Minibinder design against a Geobacter NosL family protein

This site on a NosL family protein from Geobacter is built mostly from loops, in which methionines and other nonpolar side chains lie among charged residues and exposed backbone. A binder has to cover the greasy parts without stranding the polar groups beside them. Here that falls to a 63-residue minibinder with three helices. All structures and binding outcomes below are computed, not measured.

Target sequence: MKMRYFTAAMLVVAGVFLASGQPAVAGHAHHGHDGAAESPVAAPADAVEYPDCVHCGMDRVKFAHSRMLIVYQDGEKVATCSIRCVALDLKTKKNKPVASFQVGDFTNGTLIDAEKAHWVIGGDRRGVMTKTPKWAFADKDAAEAFFARHGGTPATFAEALKAATDEL

Starting binder: QNYRYAYEYEYEYLRELEREFGEPGRRALRAFDRFVREGDEGFEEFAREMRRIKRLERRRAAQ

Predicted starting complex, target first:
Amino acid sequence: MKMRYFTAAMLVVAGVFLASGQPAVAGHAHHGHDGAAESPVAAPADAVEYPDCVHCGMDRVKFAHSRMLIVYQDGEKVATCSIRCVALDLKTKKNKPVASFQVGDFTNGTLIDAEKAHWVIGGDRRGVMTKTPKWAFADKDAAEAFFARHGGTPATFAEALKAATDEL
Amino acid sequence: QNYRYAYEYEYEYLRELEREFGEPGRRALRAFDRFVREGDEGFEEFAREMRRIKRLERRRAAQ
């Protein structure tokens, strides 16, 4: 094993039924939608509560591995399919104060603190709603393994968000 | 134009919606293609068509 943070099957994803009726549970572990498809994993709780991107309607269970959640300081929550629609929401709300950003870990779809995550911009794994792929990792070693295998450039959340904003 | 690298997963999902919903899905695909080619001009139309599809999905699930 190249990295010591082998997740159970590292890329095996098993879907659960979606309320939307989408075949997000197809669950094949390739990184096209490598979120929480690993069995016996239920769909992530935030994706069950907010199944669709508020801006573009993309399925947040199918795209669990890129999904984001904004919590504003006034308590408003905004759920998106990727960082692209986070950038759009921030623009629309004219920099309304944010309490937190969360993002699906590319590796396993666990919702993690986007500002502390290790991001990779680019590479040969296609993004979701972004012109250039932008992926987030809880584990620095996972981000490095991704970069070594798939290319791209390590980045901070601030850099990834700026890139997403520039693509609007 | 080449969508293979930037938007392949979105087109795959939208083609699934077209198979499931017919015309609403076709409209969403056309609007998405405009968004990809022309930037923000197509995005509002795409978002509107997706909201319509999501309403249809909810009605179907309630049956």

Step 1. The binder's Phe46, in helix 3, packs against the target's Cys56, and the replacement is Phe46 to Leu. The mutant should bind about as well as the running best, which remains the starting design. Leu46 loses Cys56 and only grazes the target's Met129. An aromatic ring seems dispensable here, at least when a flexible, helix-friendly hydrophobe takes its place.

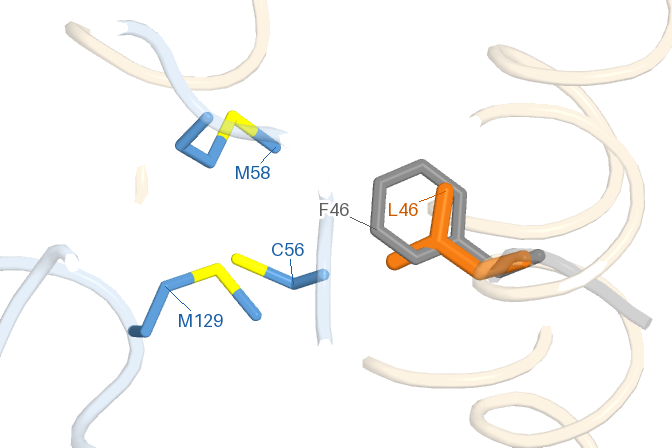
Binder Phe46 to Leu near target Cys56, Met58 and Met129, with the old side chain gray, the new one orange and target residues blue. Here and below, any dashes link polar atoms that lie close in one sampled model; the description keeps to bonds found in a majority of the models.

Step 2. Glu10, in binder helix 1, lies against the target's Met58, Val128 and Met129 and hydrogen-bonds to the Met129 backbone. Swap in Phe and the binder is predicted to end up far weaker, so Glu10 stays. The variant has no reliable bound position from which to read contacts. The nonpolar neighbors might seem to invite a ring, but Phe cannot supply the hydrogen bond and may be too bulky.

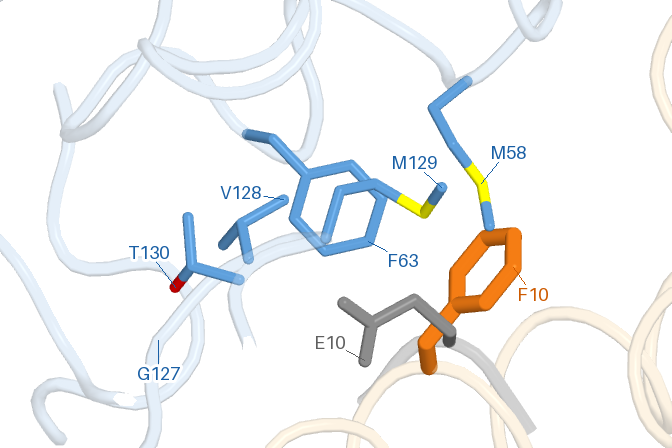
Binder Glu10 to Phe, with the variant laid onto the earlier design's pose, near target Met58, Phe63, Val128 and Met129.

Step 3. Ala6 of helix 1 just brushes the target's Gly127, Thr130 and Lys131. In a word, the prediction for Ala6 to Val is "better", and this becomes the running best. Val6 still touches that loop only lightly, now including Arg126, while the binder's Tyr5 comes to pack on Arg126. The larger side chain may help settle the start of the helix against the loop.

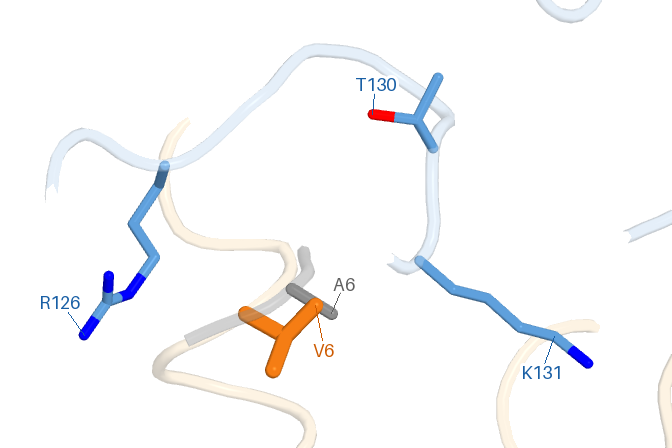
Binder Ala6 to Val beside target Arg126, Thr130 and Lys131.

Step 4. Tyr13, also in helix 1, rests on the target's Met58, Asp59, Lys62 and Phe63. Consider Tyr13 to Trp. Relative to the running best, predicted affinity is sharply lowered, and Tyr is kept. Trp13 reaches the same residues and binder Phe43 gains target Met129, but binder Tyr9 leaves Phe63 and binder Leu14 leaves Met58. The larger ring probably disturbs the seating of its neighbors along the helix.

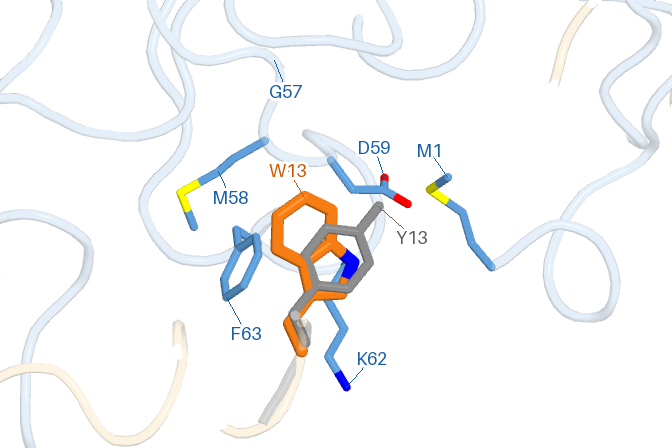
Binder Tyr13 to Trp, with the old binder laid onto the new pose, near target Met58, Asp59, Lys62 and Phe63.

Step 5. Val36, in binder helix 2, makes no lasting contact with the target. After Val36 to Ala, the binder is predicted to bind tighter, and the replacement is carried forward. Ala36 makes no steady contact either, but binder Val6 now packs on target Lys131, and binder Phe32 on target Met58. The effect appears indirect: Ala favors a helix more than Val does, and may let the bundle settle differently.

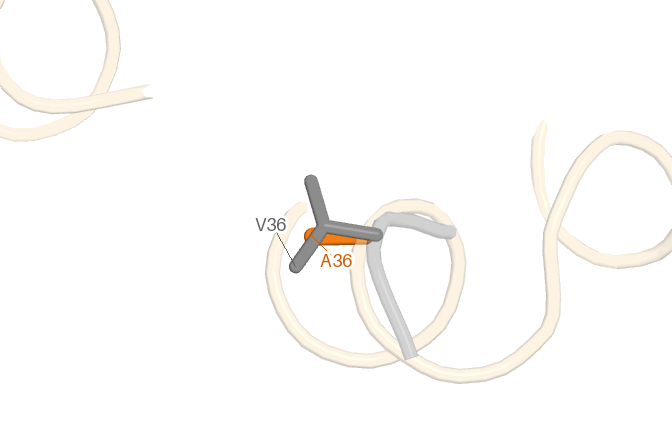
Binder Val36 to Ala, with no target residue close enough to be drawn.

Step 6. Binder Tyr13 covers the target patch of Met58, Asp59, Lys62 and Phe63. For Tyr13 to Glu, the computed call is worse, and the running best stands. Glu13 keeps Met58 and forms a salt bridge with Lys62, but it loses Phe63 and brings a negative charge close to Asp59. Binder Phe32 also comes off Met58. Together with the Trp result, this suggests that the patch suits an uncharged ring of about tyrosine's size.

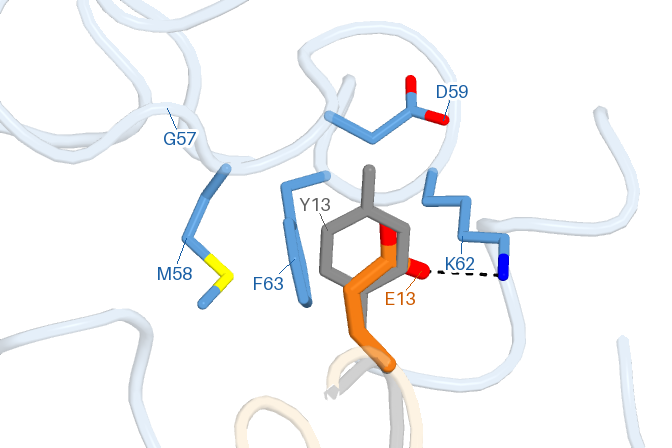
Binder Tyr13 to Glu near target Met58, Asp59, Lys62 and Phe63.

Step 7. Phe43, in binder helix 3, nestles against the target's His55, Cys56, Arg84 and Leu88. The Phe43 to Leu mutant should bind far less avidly than the running best, and it is set aside. Leu43 only skims Cys56, Arg84, Leu88 and Met129. Binder Tyr9 loses target Phe63 and binder Leu14 and Phe32 lose target Met58, although binder Lys54 gains a salt bridge to target Asp59. The broad ring likely fills a recess that Leu cannot, helping to position the whole binder.

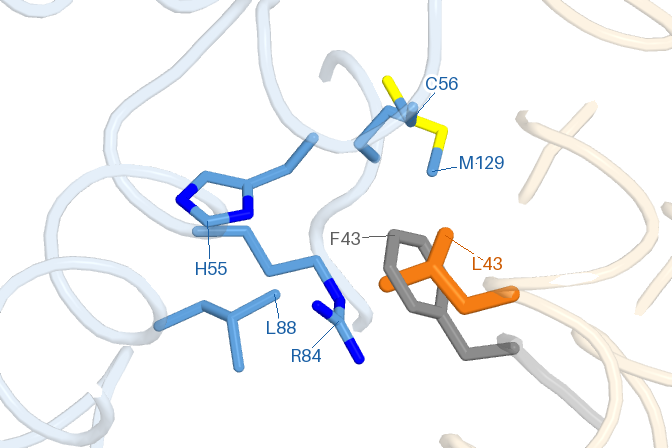
Binder Phe43 to Leu among target His55, Cys56, Arg84, Leu88 and Met129.

Step 8. In the running best, binder Phe46 touches the target's Met58 as well as Cys56. Swap in Ile and the modelled binder ends up much weaker, so Phe46 remains. Ile46 hardly reaches Cys56, and farther along helix 3, Lys54 stops packing on target Gly57. Leu also gave up packing here, yet was tolerated, so shape may be the difference: Ile branches next to the backbone and sits less easily in a helix. Leu was tested in an earlier design, however, which makes the comparison inexact.

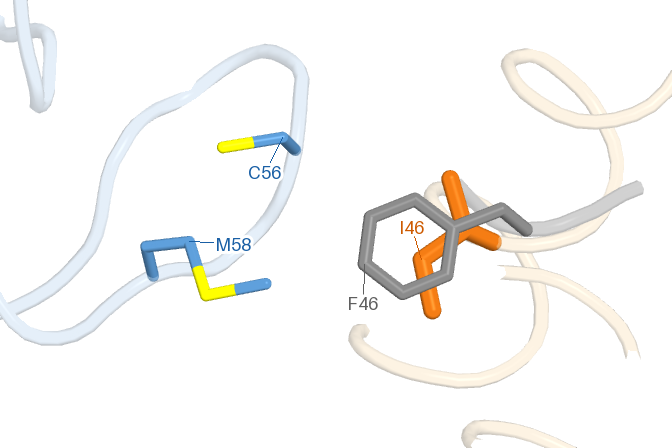
Binder Phe46 to Ile beside target Cys56 and Met58.

Step 9. This step combines Tyr9 to Ala in helix 1 with Asp40 to Glu in helix 3. Tyr9 packs on the target's Phe63 and Arg126, while Asp40 forms a salt bridge with target Arg84 and touches Leu168. The one-word forecast is "better", and both replacements join the running best. Ala9 keeps Phe63 but not Arg126, and Glu40 has the same partners as Asp did. The contacts do not explain the gain, and neither replacement can be credited alone.

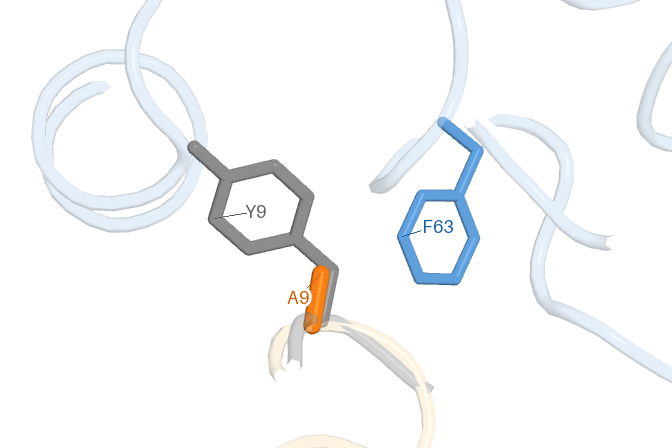
Binder Tyr9 to Ala, with the old binder laid onto the new pose, beside target Phe63.

Step 10. Binder Tyr5, early in helix 1, packs on the target's Arg126 and hydrogen-bonds to it. Consider Tyr5 to Phe. Computed affinity is neither appreciably raised nor lowered, and Tyr stays. Phe5 keeps the packing without the hydrogen bond, which suggests that this bond adds little, perhaps because water competes for it.

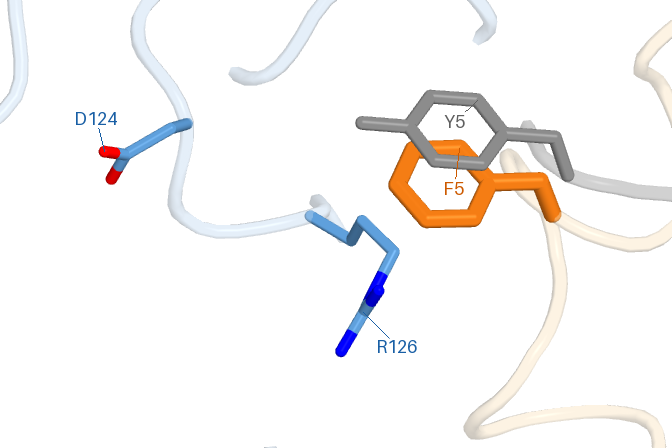
Binder Tyr5 to Phe near target Asp124 and Arg126.

Step 11. Binder Glu10 still sits against target Met58, Val128 and Met129, bonded to the Met129 backbone. After Glu10 to Asp, the binder is expected to bind much as before, and the running best is unchanged. Asp10 preserves all these contacts. Binder Phe43 and Phe46 gain Met129, while Ala9, Leu14 and Phe46 lose target Phe63, Met58 and Cys56, respectively. Given the Phe result, a modestly sized group that can bond to the backbone seems more important than its exact length.

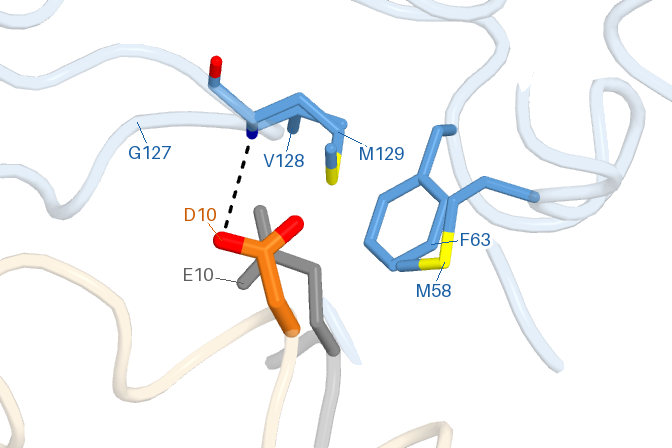
Binder Glu10 to Asp near target Met58, Phe63, Val128 and Met129.

Step 12. Glu20, late in binder helix 1, has no persistent target partner. For Glu20 to Arg, the predicted call is no real difference, and Glu is retained. Arg20 finds no partner either, and the salt bridge from binder Glu16 to target Lys62 disappears. That bridge probably contributes little.

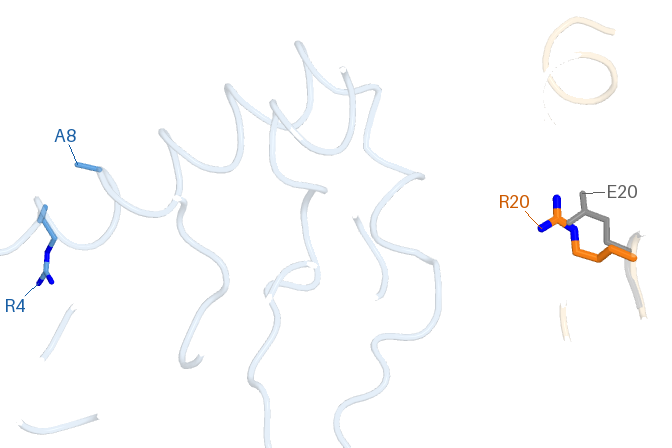
Binder Glu20 to Arg, shown with target Arg4 and Ala8.

Step 13. Binder Glu57, late in helix 3, packs on the target's Arg4 and forms a salt bridge with it, but also lies near the like-charged target Asp52. The Glu57 to Asp mutant should bind much as the running best does, and it is not adopted. The shorter Asp57 makes no steady contact. The lost attraction and relieved repulsion may cancel, or both may be weak at this edge of the site.

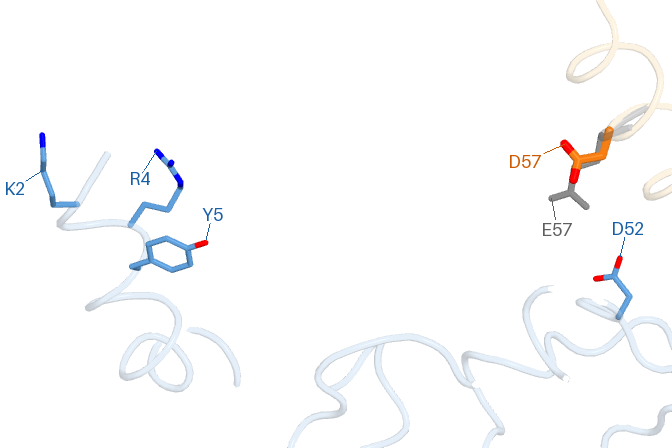
Binder Glu57 to Asp near target Lys2, Arg4, Tyr5 and Asp52.

Step 14. Binder Tyr7, in helix 1, lies against the target's Met129. Swap in Ser and the binder is predicted to end up weaker, so Tyr7 is kept. Ser7 only brushes target Arg126 and Gly127, and the helix rearranges its contacts. Binder Tyr5 trades its packing on Arg126 for Lys131, Val6 leaves Lys131 and makes a backbone hydrogen bond with Arg126, and Glu10 packs on target Phe63 instead of Met129. The ring likely both covers the methionine and keeps the helix aligned on its loop.

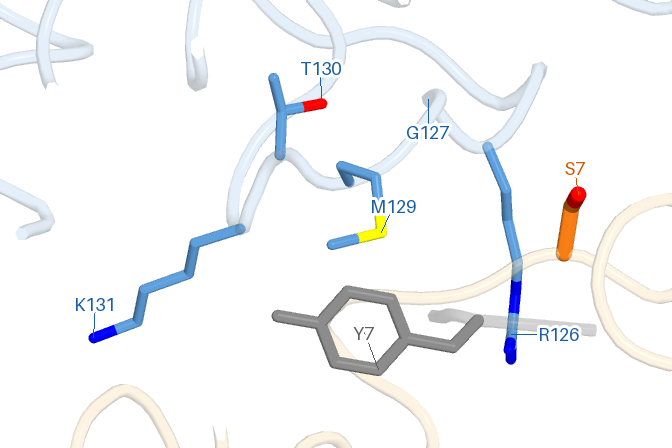
Binder Tyr7 to Ser beside target Arg126, Gly127, Met129, Thr130 and Lys131.

Step 15. The replacement is Glu20 to Lys, at a helix 1 position with no steady hold on the target. In a word, the prediction is "neutral", and the running best stands. Lys20 also stays clear, while binder Tyr5 gains a backbone hydrogen bond with target Arg126. As with Arg, reversing the charge seems to matter little this far from the interface.

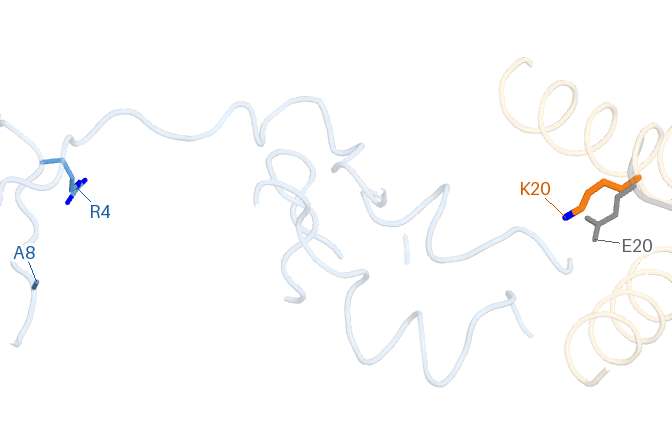
Binder Glu20 to Lys, shown with target Arg4 and Ala8.

Step 16. Binder Tyr5 packs on and hydrogen-bonds to target Arg126, and binder Glu10 meets target Met58, Val128 and Met129, including the Met129 backbone. Consider Tyr5 to Glu together with Glu10 to Asp. Predicted affinity is about level with the running best, and neither is carried forward. Glu5 packs on Arg126 and makes a salt bridge and a backbone hydrogen bond with it, while Asp10 keeps the contacts of Glu10. Nearby packing shifts much as in step 11. Since Asp10 alone was neutral, the new salt bridge seems to offer no net advantage over the ring.

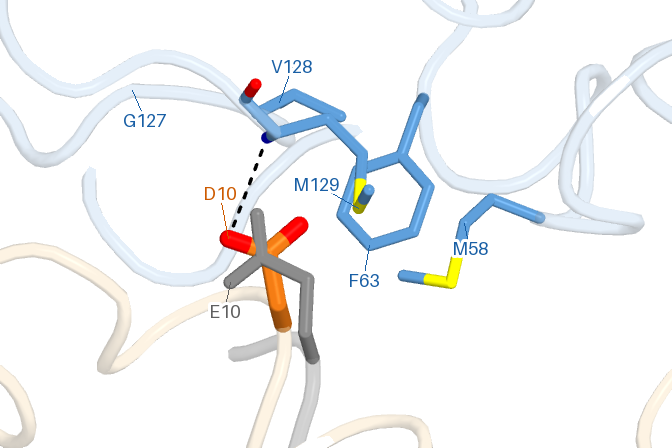
Binder Glu10 to Asp, one of the paired replacements, near target Met58, Phe63, Val128 and Met129.

The overall best is the design from step 9, carrying Ala6 to Val, Tyr9 to Ala, Val36 to Ala and Asp40 to Glu. It is predicted to bind far better than the starting design, and its interface is modelled with confidence.

Final binder: QNYRYVYEAEYEYLRELEREFGEPGRRALRAFDRFAREGEEGFEEFAREMRRIKRLERRRAAQ

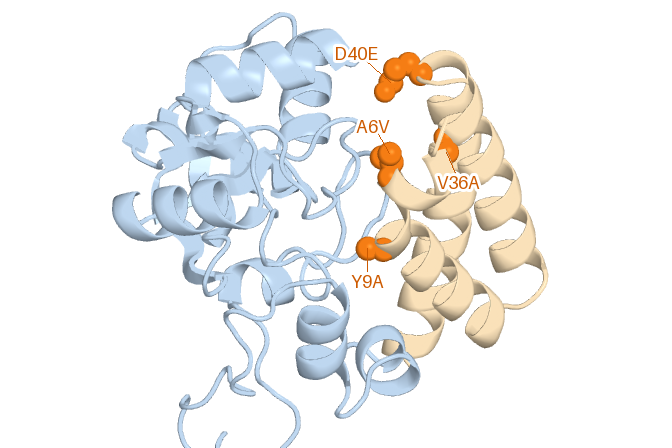
The whole final complex, with the target pale blue, the binder pale orange and side chains that differ from the start as orange spheres.

Against this target, the predictions favor well-fitted rings around a backbone hydrogen bond. The binder's Phe43 fills the space by target His55, Cys56, Arg84 and Leu88, its Tyr13 covers the patch by Met58 and Phe63, and its Tyr7 lies on Met129. Binder position 10 suits Glu or Asp, bonded to the Met129 backbone, and position 46 suits Phe or, in the starting design, Leu. The models also favor Val at 6, Ala at 36, and Ala9 with Glu40 as a pair. Binder positions 5, 20 and 57 tolerate the changes tried, without predicted gain. The replacements to avoid are those that shrink the ring at 7 or 43, enlarge it or exchange it for an acid at 13, put a bulky nonpolar group at 10, or introduce Ile at 46.